Researcher: The target is bacterial large ribosomal subunit protein uL29: MAFTKKVKQVYQNMTIEELKKELDKLTKEYISMNIQKSVKAPDNPMKIRNTRRLIALIKTLIREKELGIRK

The starting antibody Fv, numbered sequentially along each chain, is: VH: EVQLQQSGAELVKPGASVKLSCKASGYDITSYEMHWVKQRPGRGLEWIGRIIPLIDLDKYNEKFKSKATLTVDKPSSTAYMQLSSLTSEDSAVYYCARQRHSGGGALDYWGQGTTLTVSS VL: QAVVTQESALTTSPGETVTLTCRSSTGAITTDYNVNWVQEKPDHLFTGLIGGTSKRVPGVPARFSGSLIGNKAALTITGAQTEDEAIYFCALGKDGNWVFGGGTKLTVL

Backbone model:
């Protein structure tokens, strides 16, 4: 999944509960990809980077919504 | 031209499962959400849930969490709804409807509906 | 758990202005809601008219307008036409959840 403006907008419109569910899912995928990388070179190294960036975005969005800075 | 083409009528037995389809054409499905809605005679409309094809994210009405599973196949532009453990209460017409996921959008285009009959 | 209530039926005449309303059991319908209006014509033909409370779907005639009036959402048809005879549903979206009203049967005589 590419890290695009369209993707960011979708996550920005999520509730805190939806964001937490997605964070858990992406974190598990990220760990799995890193385990596979230690065994063989990844088919798509940009996917690992994009997943990391999505995790960071989602953590930021959750923090902002919990603090009341973002609707 | 935007079209949502749903699969044909289904006649199934109680306890079975069914998978209904909604094929989208004329637009980029990754720019929209796909919603599923149930209609029974005299009972109006019930929202079942929606899927966001761009990120493969589903959400359900609590009433339907144990009943419905929403998926999408992006290459074929086809959304699916699987209904499990069918009972007579599941006999209805089911619709797919799209909505722009940029917030504030309309449920602008609807499929023609799929009639599901659950009978013994 | 919200119940969304609409008039069961309304009758109007060609050229008249008619307003359909939509009320939530949980309180006033505010700008926090994405209010939709959807038209059902015979043989299960559904089309969206309004989203975001007041934004017409492209191609929908200008005689259809959406608004908030007091605690309710409203669909106003200014200069009703015979082809406007249909069932009209409001749908309230909030926090990613949707609740449909029971629908209003509009008769144009």
């Amino acid at each position: 999944m590419a890290f695009t403006k369209k993707v960011k907008q979708v996550y920005q419109n999520m509730t805190i509960e939806e964001l937490k569910k997605e964070l858990d899912k992406l974190t598990k995928e990220y760990i799995s990809m890193n385990i596979q990388k230690s065994v063989k070179a990844p088919d798509n190294p940009m996917k690992i980077r994009n997943t990391r960036r999505l995790i960071a975005l989602i953590k930021t969005l959750i923090r902002e919504k919990e603090l009341g800075i973002r609707k | 031209e935007v079209q949502l083409q749903q699969s044909g009528a289904e006649l199934v037995k109680p306890g079975a499962s069914v998978k209904l389809s909604c094929k989208a054409s004329g637009y980029d499905i990754t720019s929209y959400e796909m919603h599923w809605v149930k209609q029974r005679p005299g009972r109006g409309l019930e929202w079942i849930g929606r899927i966001i094809p761009l990120i493969d994210l589903d959400k359900y009405n609590e009433k339907f969490k144990s009943k419905a599973t929403l998926t999408v196949d992006k290459p074929s532009s086809t959304a699916y709804m699987q209904l499990s453990s069918l009972t007579s209460e599941d006999s209805a017409v089911y619709y797919c409807a799209r909505q722009r996921h940029s917030g504030g959008g309309a449920l602008d285009y609807w499929g023609q509906g799929t009639t599901l009959t659950v009978s013994s | 758990q919200a119940v969304v209530t609409q008039e069961s039926a309304l009758t109007t005449s060609p050229g008249e202005t008619v307003t359909l309303t939509c009320r939530s059991s949980t309180g006033a319908i505010t700008t926090d809601y994405n209010v939709n209006w959807v038209q059902e014509k015979p043989d299960h033909l559904f089309t969206g008219l309004i989203g975001g409370t007041s934004k017409r779907v492209p191609g929908v005639p200008a005689r259809f307008s959406g608004s908030l009036i007091g605690n309710k959402a409203a669909l106003t048809i200014t200069g009703a036409q015979t082809e406007d005879e249909a069932i009209y549903f409001c749908a309230l979206g909030k926090d990613g959840n949707w609740v449909f009203g029971g629908g209003t049967k509009l008769t144009v005589l």

Modeller: All structures and binding changes here are computed predictions, not experimental observations.

Researcher: Does heavy-chain L54I with D56K favour binding or disfavour it?

Modeller: Neither, the prediction suggests, so the start remains the running best. In CDR-H2, Leu54 rests against target Lys6 and Val7, while Asp56 has no stable partner. The variant's pose is too uncertain to show what the replacements do.

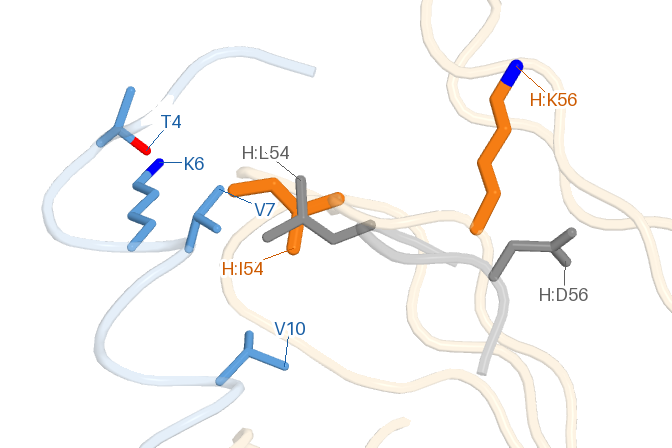
Heavy-chain L54I and D56K near target Lys6, Val7 and Val10, with old side chains gray, new ones orange and target residues blue. In every panel, a dashed line is a polar contact in that particular model; the text counts only contacts that most of the models share.

Researcher: What is the expected binding outcome of heavy-chain G103T with light-chain D95K?

Modeller: Probably unchanged binding, and neither swap is kept. Gly103 in CDR-H3 only grazes target Asn13, and Asp95 in CDR-L3 grazes target Thr15. There may be little to lose at either, though the variant cannot be placed reliably.

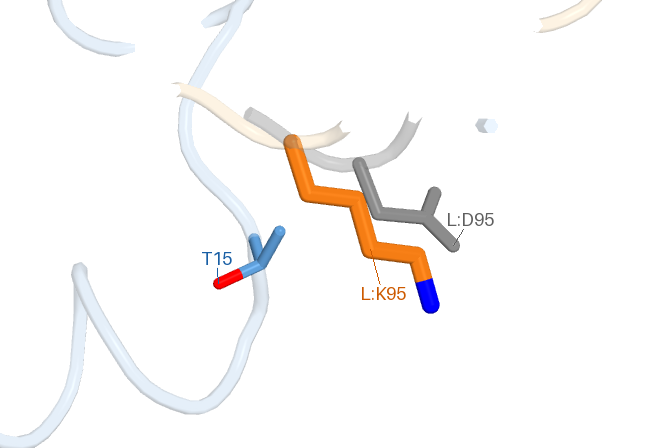
Light-chain D95K beside target Thr15.

Researcher: Does heavy-chain H101L with G103P reduce binding to the target?

Modeller: No, predicted binding holds, and the running best stays. Leu101 packs against target Val10 as His101 does, but the backbone hydrogen bond to target Asn13 goes, as does heavy-chain Ile52's contact with Val10. Pro103, like glycine, just brushes Asn13. These losses appear tolerable.

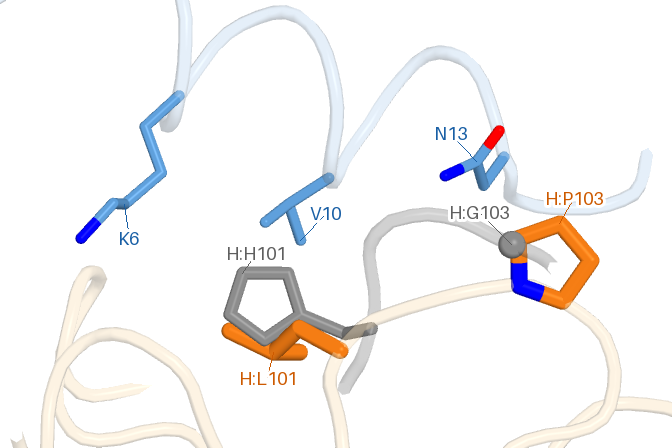
Heavy-chain H101L and G103P near target Val10 and Asn13.

Researcher: Would heavy-chain R50M with L57V be a gain or a loss for binding?

Modeller: A predicted loss, so both are dropped. In CDR-H2, Arg50 has no steady contact and Leu57 only skims target Met14 and Glu22. Removing a charge or shortening that side chain could be responsible, but without a dependable pose the contacts cannot say.

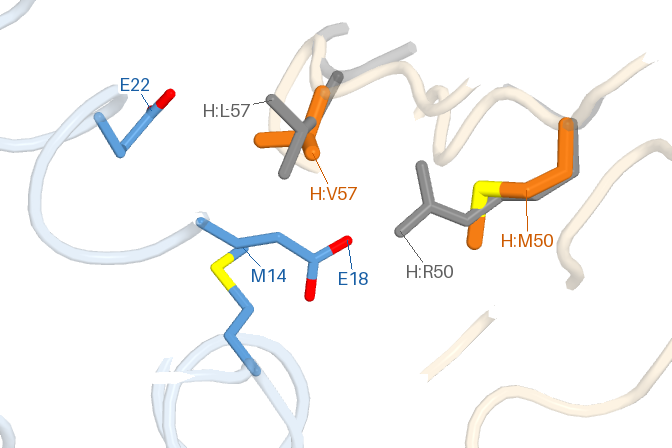
Heavy-chain R50M and L57V, laid onto the earlier pose, near target Met14, Glu18 and Glu22.

Researcher: Is complex formation favoured or disfavoured by heavy-chain L57F?

Modeller: Strongly favoured in the prediction, making this the running best. Where leucine hardly reaches the target, phenylalanine packs against its Met14, Glu18 and Lys21. The broad ring probably suits the methionine and the nonpolar stems of the charged residues. Its neighbours engage too: heavy-chain Ile55 gains packing with Met14, and Asp56 a backbone hydrogen bond to target Lys25.

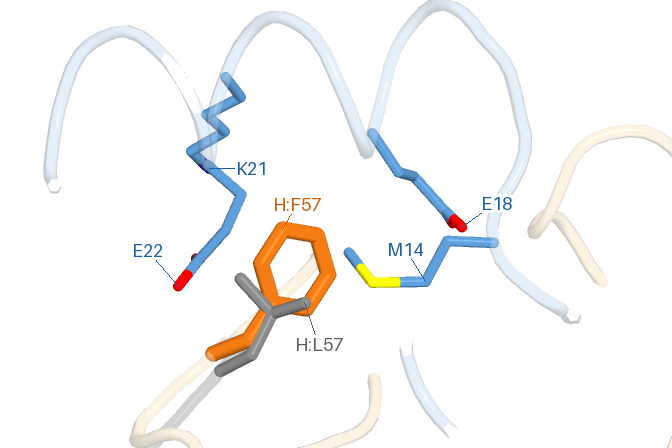
Heavy-chain L57F among target Met14, Glu18, Lys21 and Glu22.

Researcher: Does heavy-chain H101Y favour binding or disfavour it?

Modeller: Neither, as modelled, and it is not kept. Tyrosine reproduces histidine's packing against target Val10 and its backbone hydrogen bond to Asn13, so the larger ring seems to add little. A salt bridge appears between heavy-chain Asp58 and target Lys21, without evident benefit.

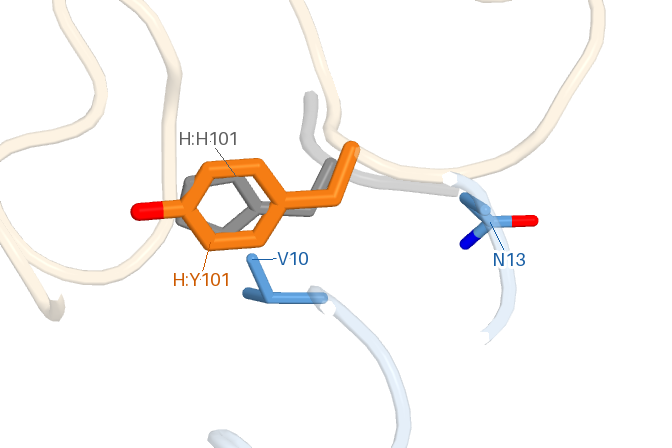
Heavy-chain H101Y beside target Val10 and Asn13.

Researcher: What is the expected binding outcome of heavy-chain S102Y?

Modeller: Probably no change, so serine stays. Ser102 in CDR-H3 makes only glancing contact with target Asn13, whereas tyrosine lies against both Gln9 and Asn13. Covering these polar residues with a ring may simply earn little.

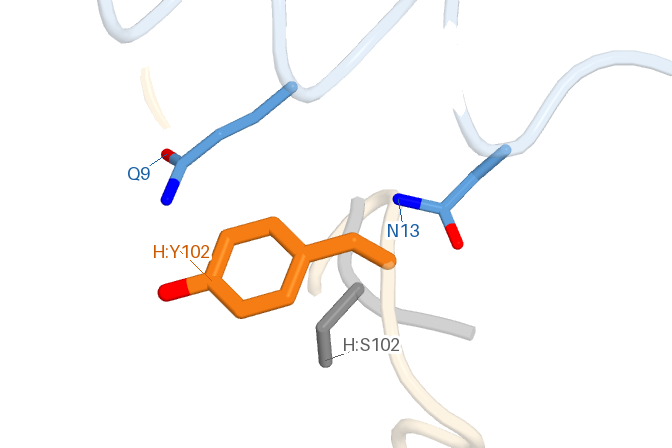
Heavy-chain S102Y beside target Gln9 and Asn13.

Researcher: Does heavy-chain F57L with G103Q reduce binding?

Modeller: Yes, it sharply reduces predicted binding, and the running best stands. Leu57 packs against target Glu22 in place of Met14, Glu18 and Lys21. Heavy-chain Arg50 loses a salt bridge it makes to Glu18 in the running best, Ile55 loses Met14, and Asp56 its bond to Lys25.

Gln103 merely brushes target Asn13 and Lys71. New contacts, from heavy-chain Ile55 to target Val7 and from light-chain Asp95 to target Thr15 and Glu17, do not compensate. Since L57F helps on its own, losing the ring is the likely cause.

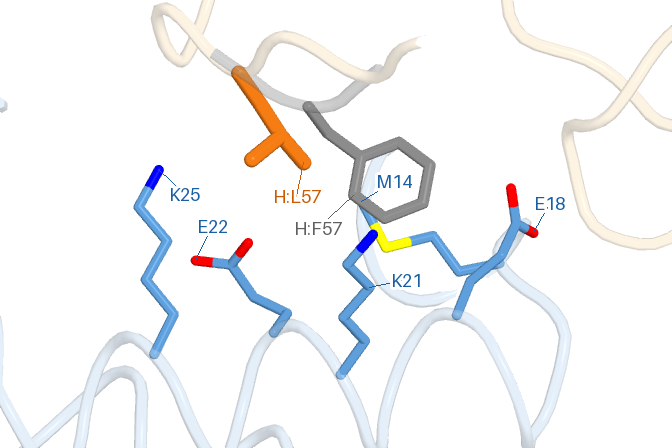
Heavy-chain F57L near target Met14, Glu18, Lys21 and Glu22.

Researcher: Would heavy-chain D28M with S102T be a gain or a loss?

Modeller: Neither is predicted, and the pair is set aside. In CDR-H1, Met28 gives up aspartate's salt bridge to target Lys6, and heavy-chain Thr30 loses its hydrogen bond to that lysine. Thr102 grazes target Asn13 as serine does. The bridge from heavy-chain Asp58 to target Lys21 reappears, perhaps offsetting the losses.

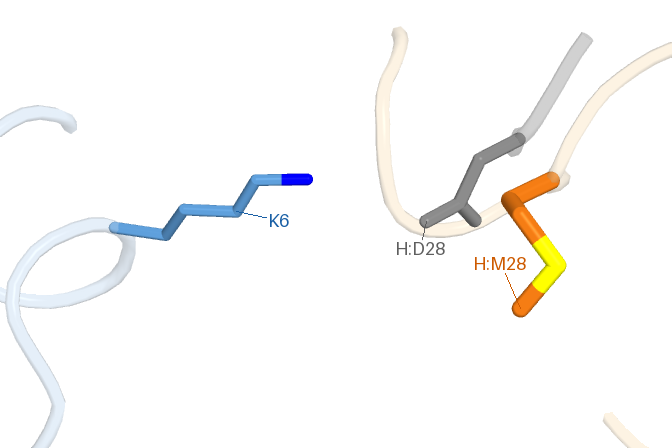
Heavy-chain D28M beside target Lys6.

Researcher: Is complex formation favoured or disfavoured by heavy-chain D56Y with F57Y?

Modeller: Heavily disfavoured, the model says, so neither carries forward. Tyr57 retains phenylalanine's packing against target Met14, Glu18 and Lys21, but Tyr56 loses the backbone hydrogen bond to Lys25 and scarcely reaches it. Bulk at 56 may disturb the loop, or the new hydroxyl at 57 may fit poorly; this step cannot separate them.

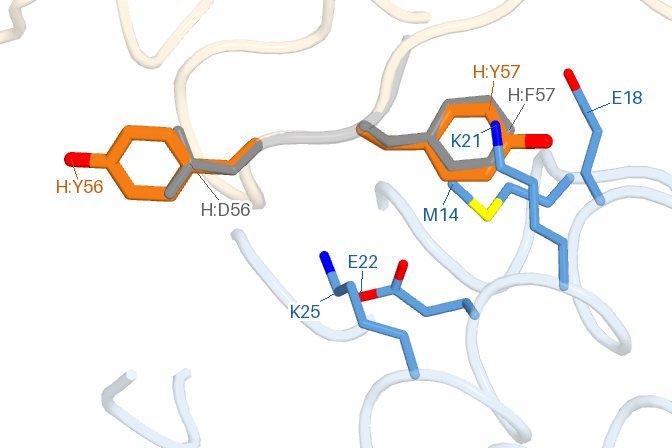
Heavy-chain D56Y and F57Y near target Met14, Glu18, Lys21 and Lys25.

Researcher: Does heavy-chain I55D favour binding or disfavour it?

Modeller: It strongly disfavours predicted binding, so isoleucine stays. Ile55 nestles against target Met1, Val10, Tyr11 and Met14, with a backbone hydrogen bond to Lys25. No trustworthy pose emerges with aspartate, but a short, charged side chain would presumably lose that packing and be costly to bury on such a hydrophobic patch.

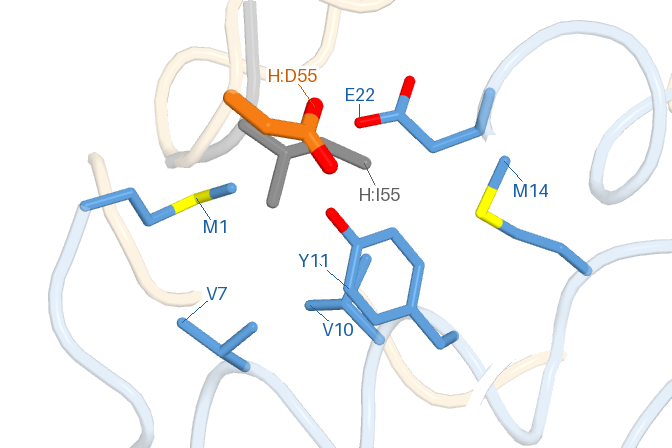
Heavy-chain I55D, laid onto the earlier pose, among target Met1, Val10, Tyr11 and Met14.

Researcher: What is the expected binding outcome of heavy-chain L54I with I55Q?

Modeller: Probably much diminished binding, and both are discarded. The swaps affect Leu54's packing against target Lys6 and Val7 and Ile55's hydrophobic seat, and the resulting pose is uncertain. L54I is tolerated in the first step, albeit in another background, so I suspect glutamine: even an uncharged polar group may not suit that patch.

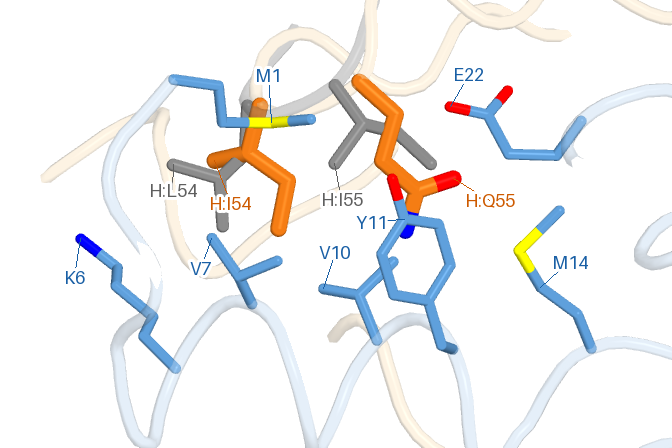
Heavy-chain L54I and I55Q, laid onto the earlier pose, near target Lys6, Val7, Val10, Tyr11 and Met14.

Researcher: Does heavy-chain S31D with light-chain G96S reduce binding?

Modeller: No, it increases predicted binding, and both join the running best. In CDR-H1, Asp31 turns serine's hydrogen bond with target Lys6 into a salt bridge. In CDR-L3, Gly96 only skims target Thr15 and Glu18, while serine hydrogen-bonds to Glu18. Heavy-chain Asp58 also bridges to target Lys21. Each swap gives a charged target residue a suitable partner, though neither can be credited alone.

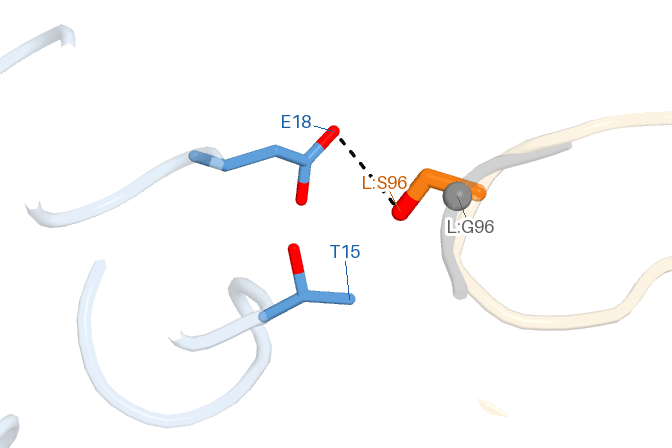
Light-chain G96S beside target Thr15 and Glu18.

Researcher: Would heavy-chain S102K be a gain or a loss?

Modeller: Neither one, by prediction, so it is left out. Lysine brushes target Asn13 just as serine does and finds no partner for its charge. With tyrosine and threonine also tolerated, this position seems permissive.

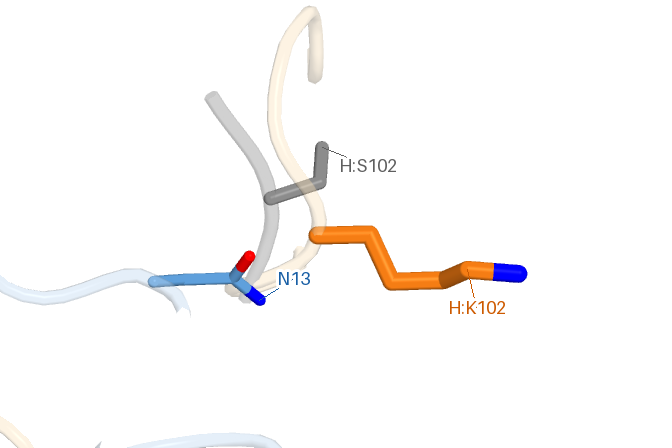
Heavy-chain S102K beside target Asn13.

Researcher: Is complex formation favoured or disfavoured by heavy-chain E33Y with R100P?

Modeller: Favoured in the model, and both are kept. Neither Glu33 in CDR-H1 nor Arg100 in CDR-H3 has a lasting target contact; afterwards Tyr33 just reaches target Asn13 and Pro100 still has none. The contacts do not explain the gain, although proline might stiffen the loop.

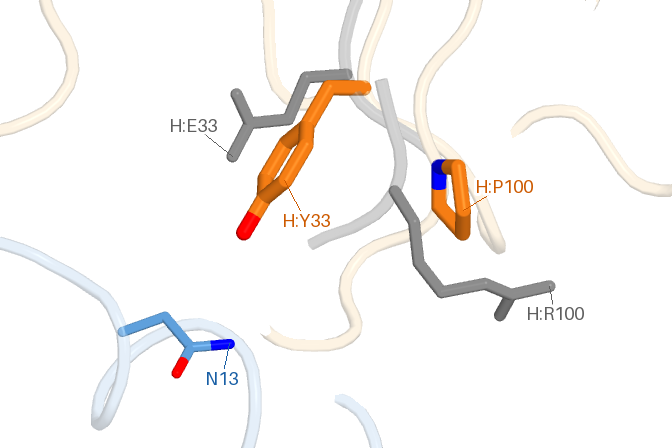
Heavy-chain E33Y and R100P near target Asn13.

Researcher: Which design is best overall?

Modeller: The one carrying heavy-chain S31D, E33Y, L57F and R100P with light-chain G96S. It has a confidently modelled interface and is predicted to bind far better than the start.

Its sequence is: VH: EVQLQQSGAELVKPGASVKLSCKASGYDITDYYMHWVKQRPGRGLEWIGRIIPLIDFDKYNEKFKSKATLTVDKPSSTAYMQLSSLTSEDSAVYYCARQPHSGGGALDYWGQGTTLTVSS VL: QAVVTQESALTTSPGETVTLTCRSSTGAITTDYNVNWVQEKPDHLFTGLIGGTSKRVPGVPARFSGSLIGNKAALTITGAQTEDEAIYFCALGKDSNWVFGGGTKLTVL

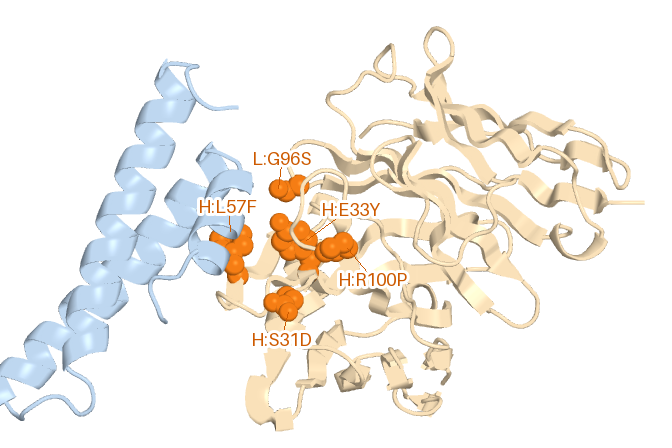
The final complex, with the target pale blue, the binder pale orange and side chains that differ from the start as orange spheres.

Researcher: What does this target want from a binder?

Modeller: The predictions favour a hydrophobic CDR-H2 core. Heavy-chain Ile55 covers target Met1, Val10, Tyr11 and Met14, while Phe57 lies across Met14, Glu18, Lys21 and Glu22. Heavy-chain Ile52, Leu54 and His101 extend the packing over target Lys6, Val7 and Val10.

Around that core, they favour complementary polar partners: heavy-chain Asp28 and Asp31 for target Lys6, heavy-chain Asp58 for target Lys21, and heavy-chain Arg50 and light-chain Ser96 for target Glu18. Heavy-chain Tyr33 and Pro100 help as a pair, for unclear reasons, while the swaps tried at 101 to 103 bring no predicted gain. On the heavy chain, avoid charged or polar side chains at 55, smaller aliphatic ones at 57, and tyrosines at 56 and 57 together.